# Mutating an antibody Fv against a TusD homolog

The target is the sulfurtransferase TusD homolog from Pseudomonas aeruginosa.

Target sequence: MKFAIALFDPPHSPAARRALRFSEAALAGGHEIVRLFFYQDGVHSASANVVSGQDEFDLPAAWRELVERNGLDAVVCIAAALRRGVLNAEEAERYGRPGANLGAPWELSGLGQLHEAAQSADRLVCFGGDR

Starting Fv, numbered sequentially along each chain: VH: QVQLVQSGAEVKKPGASVKVSCKASGYTYKNVLVNWMRQAPGQGLEWMGWISESSGEPTYADKFQGRVTFTLDTSISTAYMELSRLRSDDTAVYYCARVKKNSIGLAYWGQGTLVTVSS VL: DVVMTQSPLSLPVTLGQPASISCRSSQSVVNEFGYNYLHWYLQKPGQSPQLLIYLASKRASGVPDRFSGSGSGTDFTLKISRVEAEDVGVYYCMQDLQTPFTFGQGTKLEIK

Every structure and binding outcome here is a computed prediction, not a measurement.

Mutant 1. The mutation is glycine in place of VH Ser103, a CDR-H3 residue that only grazes target Arg69 and Asn70. Predicted affinity rises, and this mutant becomes the parent sequence. Glycine makes no closer contact itself. Elsewhere, VH Asn31 gains a backbone hydrogen bond with target Gly71 and VH Asn102 settles against target Leu27, while VH Lys101 loses its salt bridge with target Asp73. Glycine's flexibility may help this version of the loop seat itself.

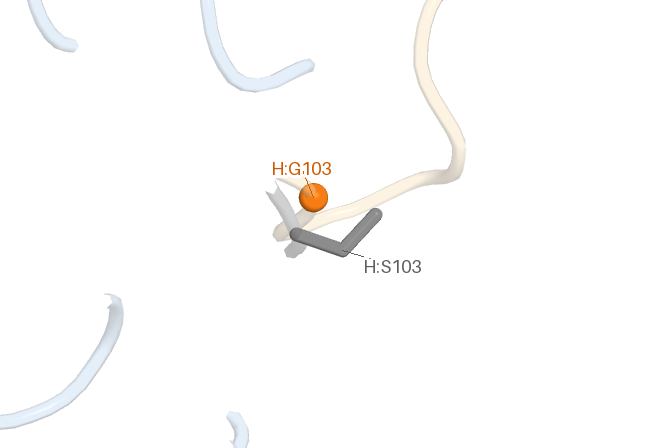
Glycine (orange) in place of VH Ser103 (gray); target residues, blue in the close-ups, are too distant to appear here. Each close-up shows one of several predicted models, with close polar atoms joined by dashes; a bond that most other predictions lack is treated as absent in the text.

Mutant 2. Phenylalanine goes in place of VL Glu32 in CDR-L1, which rests against target Phe57 and lies near the like charge of target Glu24. Predicted affinity holds steady, so the parent sequence stays. The ring contacts target Arg17 and Phe57, but VH Asn31 loses its bond to target Gly71. Losses elsewhere may offset any local benefit.

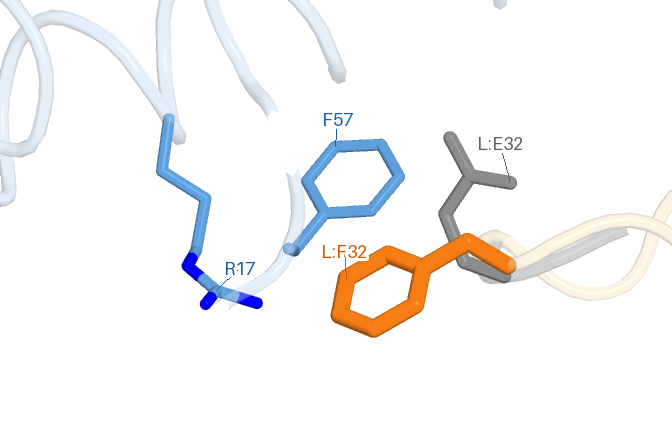
Phenylalanine in place of VL Glu32, with target Arg17 and Phe57.

Mutant 3. This mutant has tyrosine in place of VL Phe33, whose ring in CDR-L1 lies against Leu20 and Arg21 on a target helix. Predicted affinity falls, and phenylalanine is retained. Tyrosine touches the same residues, but contacts shift elsewhere, including loss of the salt bridge between VH Lys30 and target Glu107. The added hydroxyl finds no hydrogen-bond partner on the target and may nudge the Fv out of position.

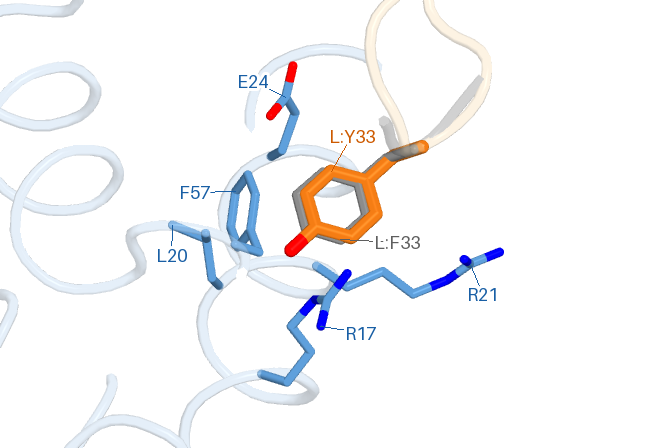
Tyrosine in place of VL Phe33, with target Arg17, Leu20, Arg21, Glu24 and Phe57.

Mutant 4. Isoleucine is tried in place of VL Glu32, the acid beside target Phe57 and Glu24. Predicted affinity rises slightly, and the mutation is carried forward. Isoleucine keeps the contact with target Phe57, and VH Val99 now reaches target Arg69. Relief of charge repulsion may help, but cannot be the whole explanation, since phenylalanine removes the same charge without a gain.

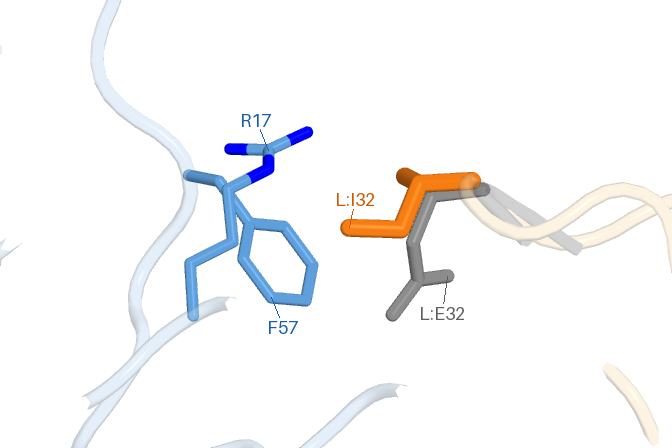
Isoleucine in place of VL Glu32, with target Arg17 and Phe57.

Mutant 5. Next comes tyrosine in place of VL Ile32, which leans on target Phe57. A slight rise in predicted affinity makes this the parent sequence. Tyrosine spans target Arg17 and Phe57, while VH Val99 slips away from target Arg69. An aromatic ring suits both a positively charged and an aromatic neighbour, although the phenylalanine result suggests that a ring alone adds little.

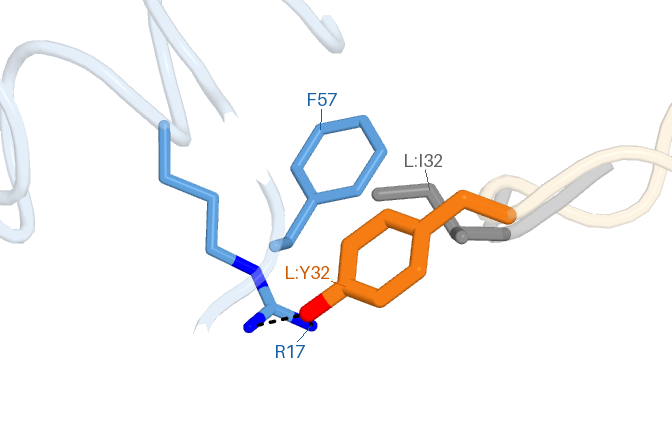
Tyrosine in place of VL Ile32, with target Arg17 and Phe57.

Mutant 6. Serine goes in place of VH Asn102 in CDR-H3. The asparagine touches target Leu27, Glu32 and Ile33, and hydrogen bonds to the target backbone at Ile33 and Asn70. Predicted affinity rises slightly, and serine joins the parent sequence. It preserves those hydrogen bonds and the contact with target Glu32 but sheds the other packing. A smaller polar residue probably fits more easily against this stretch of backbone.

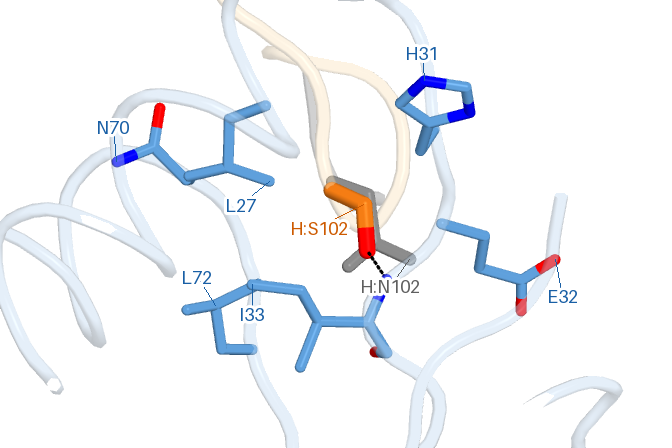
Serine in place of VH Asn102, with target Leu27, His31, Glu32, Ile33, Asn70 and Leu72.

Mutant 7. The mutation is phenylalanine in place of VL Tyr32, which in the current parent sequence lies against target Arg17 and Phe57 and also hydrogen bonds to that arginine. Predicted affinity is essentially unchanged, and tyrosine stays. Phenylalanine keeps the packing without the hydrogen bond, while VH Gly103 gains a backbone bond to target Asn70. The hydroxyl appears to contribute little.

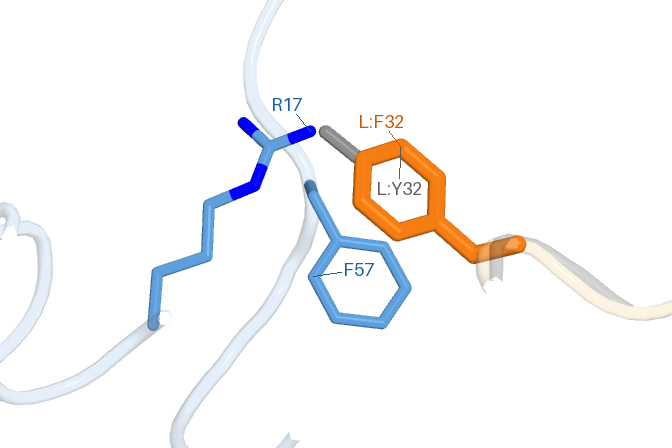
Phenylalanine in place of VL Tyr32, with target Arg17 and Phe57.

Mutant 8. Arginine is introduced in place of VH Val32, a CDR-H1 residue that only brushes target Glu68. With predicted affinity level, the mutation is set aside. Arginine forms a salt bridge with target Asp73 and a hydrogen bond to the backbone of target Gly71, but VH Asn31 loses its bond to target Leu72. That loss, with the cost of immobilizing a long side chain, may cancel the gains.

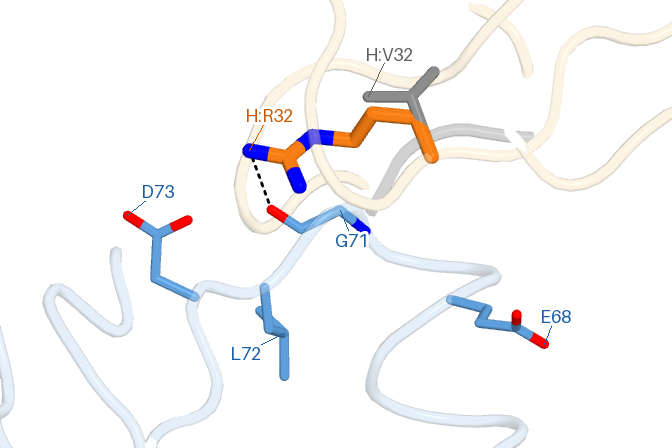
Arginine in place of VH Val32, with target Glu68, Gly71, Leu72 and Asp73.

Mutant 9. This mutant carries leucine in place of VL Tyr35, a CDR-L1 residue lying across Glu24 and Ala28 on the target helix. Predicted affinity falls slightly, so tyrosine remains. Leucine touches target Glu24 but no longer reaches Ala28, and VL Tyr37 loses its packing against that glutamate. The shorter side chain probably covers the helix less well than a flat ring.

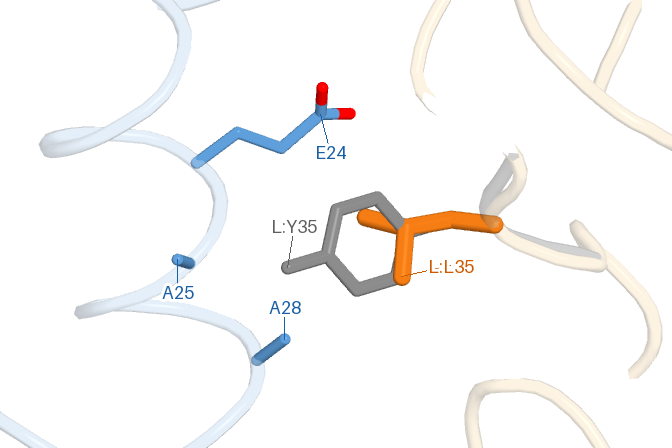
Leucine in place of VL Tyr35, with target Glu24, Ala25 and Ala28.

Mutant 10. Glutamine goes in place of VH Val99, which contacts target Asn70 from CDR-H3. Predicted affinity hardly moves, and the parent sequence stands. Glutamine shifts to target Arg69, resting against it and hydrogen bonding to its backbone, while VH Glu57 gains a salt bridge with target Arg64. These polar contacts may only repay the cost of pulling their groups away from water.

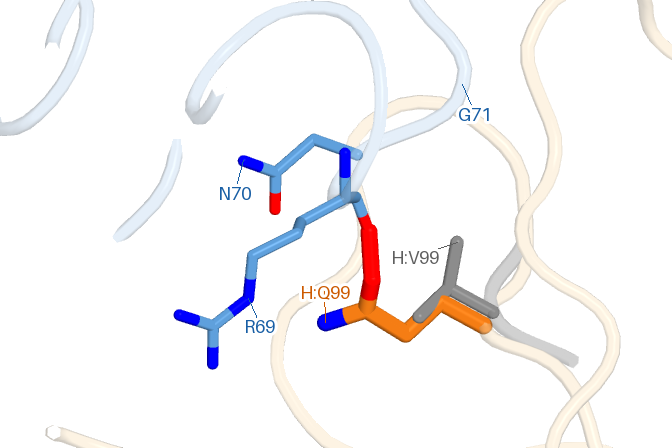
Glutamine in place of VH Val99, with target Arg69, Asn70 and Gly71.

Mutant 11. Asparagine is tried in place of VL Phe33, the ring against target Leu20 and Arg21. There is no clear change in predicted affinity, and the mutation is dropped. Asparagine leaves target Leu20, keeps Arg21 and hydrogen bonds to Glu24, while VL Tyr32 moves from target Arg17 to Leu20 and Ala62. The neighbouring ring seems to cover the vacated surface, which may explain why a smaller residue is tolerated where tyrosine is not.

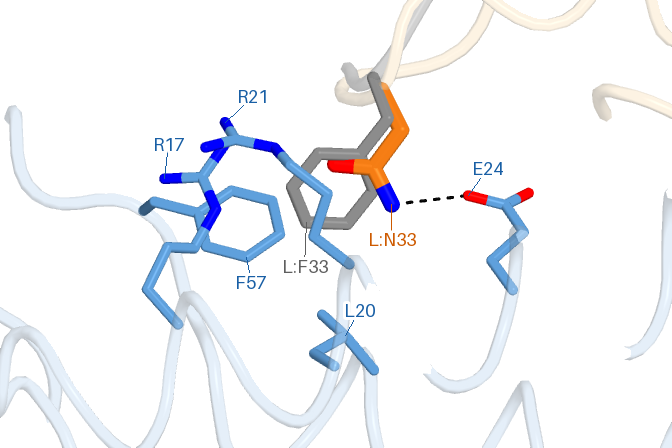
Asparagine in place of VL Phe33, with target Arg17, Leu20, Arg21, Glu24 and Phe57.

Mutant 12. The mutation is lysine in place of VL Tyr37, a CDR-L1 residue that touches and hydrogen bonds to target Glu24. Predicted affinity stays about the same, and tyrosine is kept. Despite its complementary charge, lysine makes no lasting target contact. VL Phe33 picks up contacts with target Glu24 and Phe57, perhaps compensating for the missing ring.

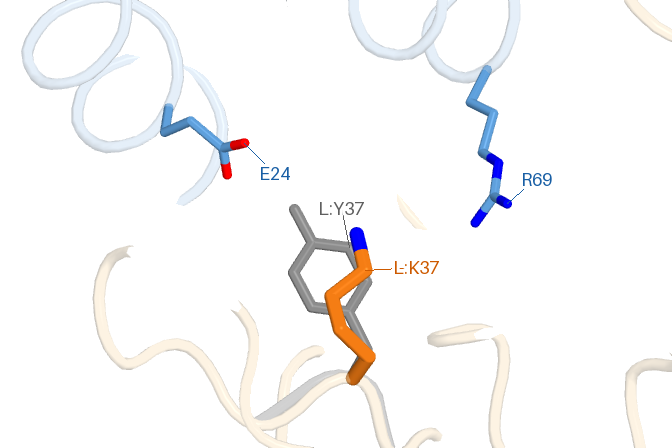
Lysine in place of VL Tyr37, with target Glu24 and Arg69.

Mutant 13. Arginine goes in place of VL Lys58 in CDR-L2, which rests on target Ala28. Predicted affinity is much as before, so the parent sequence is unaltered. Arginine keeps the contact and adds a hydrogen bond to that alanine's backbone, while VL Asp96 loses its salt bridge with target Arg69. The two long, basic side chains appear roughly interchangeable here.

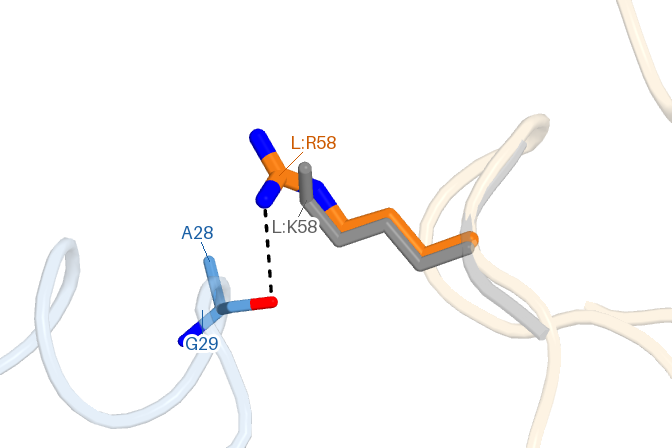
Arginine in place of VL Lys58, with target Ala28 and Gly29.

Mutant 14. Serine in place of VH Gly103 restores the starting residue where glycine only skims target Arg69 and Asn70. Predicted affinity rises slightly, and this becomes the parent sequence. The serine backbone now hydrogen bonds with that of target Asn70, VH Ser102 pairs likewise with target Gly71, and VH Val99 regains target Arg69. The contrast with mutant 1 suggests that context matters: with serine now at VH position 102, the loop may no longer need glycine's flexibility.

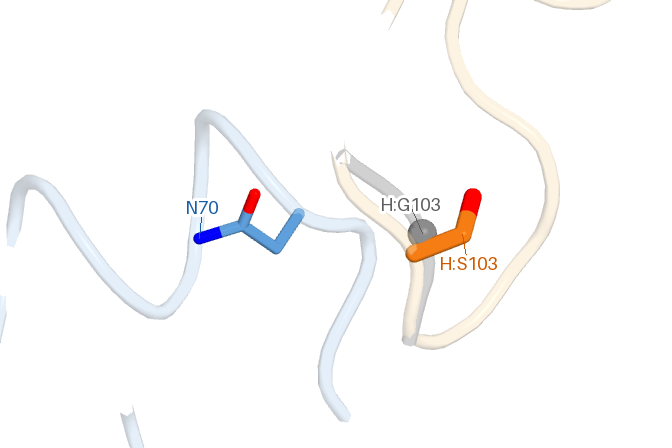
Serine in place of VH Gly103, with target Asn70.

Mutant 15. This mutant has arginine in place of VL Tyr35, the ring over target Glu24 and Ala28. Predicted affinity falls, and the mutation is discarded. Arginine touches target Glu24, Ala25 and Ala28 and forms a salt bridge with the glutamate. However, VL Tyr32 loses its packing on target Arg17, as does VL Tyr37 on target Glu24. The charge pair apparently cannot make up for the missing ring and its unsettled neighbours.

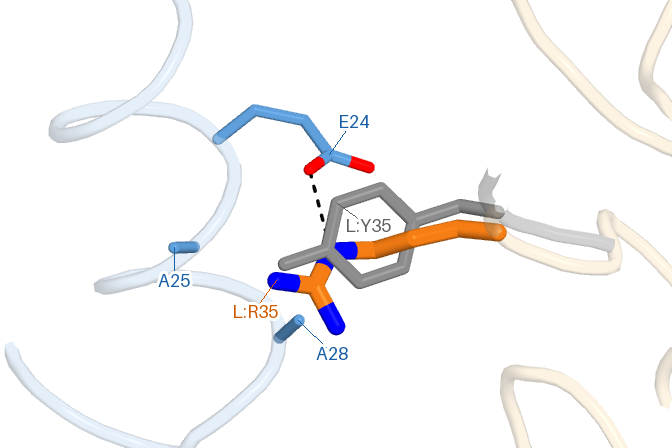
Arginine in place of VL Tyr35, with target Glu24, Ala25 and Ala28.

Mutant 16. Phenylalanine is tried in place of VL Tyr32 again, now with VH Ser103 present. The tyrosine still contacts target Arg17 and Phe57 and hydrogen bonds to the arginine. Predicted affinity remains level, and tyrosine stays. The ring's packing survives without the hydroxyl, and VH Ser54 loses its hydrogen bond to target Glu68. Once more, the bond to target Arg17 looks dispensable.

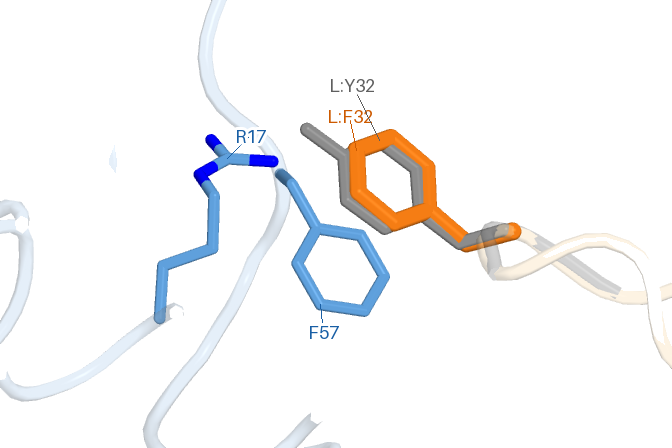
Phenylalanine in place of VL Tyr32, beside target Arg17 and Phe57.

Mutant 17. Isoleucine goes in place of VL Tyr35, which covers target Glu24 and Ala28. Predicted affinity falls sharply, and the parent sequence is retained. Isoleucine touches the same residues, while some VH contacts are lost and others gained, so the contacts do not explain the size of the fall. A side chain branched close to the backbone may suit this loop poorly.

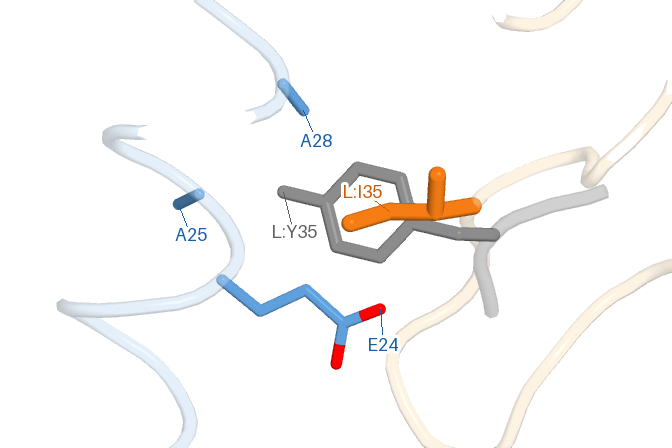
Isoleucine in place of VL Tyr35, with target Glu24, Ala25 and Ala28.

The best design overall is mutant 14: VH: QVQLVQSGAEVKKPGASVKVSCKASGYTYKNVLVNWMRQAPGQGLEWMGWISESSGEPTYADKFQGRVTFTLDTSISTAYMELSRLRSDDTAVYYCARVKKSSIGLAYWGQGTLVTVSS VL: DVVMTQSPLSLPVTLGQPASISCRSSQSVVNYFGYNYLHWYLQKPGQSPQLLIYLASKRASGVPDRFSGSGSGTDFTLKISRVEAEDVGVYYCMQDLQTPFTFGQGTKLEIK

It differs from the start only by serine in place of VH Asn102 and tyrosine in place of VL Glu32. Its predicted affinity is far higher than that of the starting Fv, and its interface is modelled with confidence.

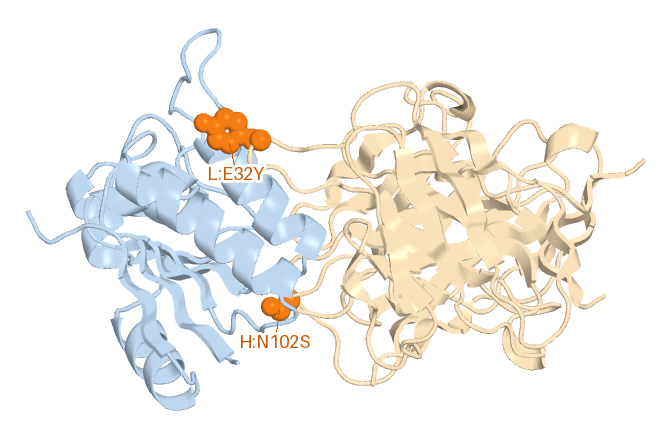
The final complex, with the target pale blue, the Fv pale orange and the side chains that differ from the start as orange spheres.

Against this target, the predictions favor aromatic residues in CDR-L1 along the target helix from Arg17 to Ala28. The clearest preference is for tyrosine at VL position 35, where leucine, arginine and especially isoleucine lower predicted affinity. VL position 32 does best with a bulky, uncharged residue beside target Arg17 and Phe57, with tyrosine and phenylalanine about equal in direct comparisons. VL position 33 accepts phenylalanine or asparagine, but tyrosine is best avoided.

In CDR-H3, the predictions favor small residues that bond to the target backbone at Ile33, Asn70 and Gly71, with serine at both VH positions 102 and 103. The modelled interface also pairs VH Lys30 with target Glu107, VH Ser52 and Ser54 with target Glu68, and VH Leu33, VL Asp96 and VL Phe101 with target Arg69, though no mutation tests these positions. The predictions give no support to adding long polar side chains just for an extra salt bridge or hydrogen bond, least of all at the expense of VL Tyr35.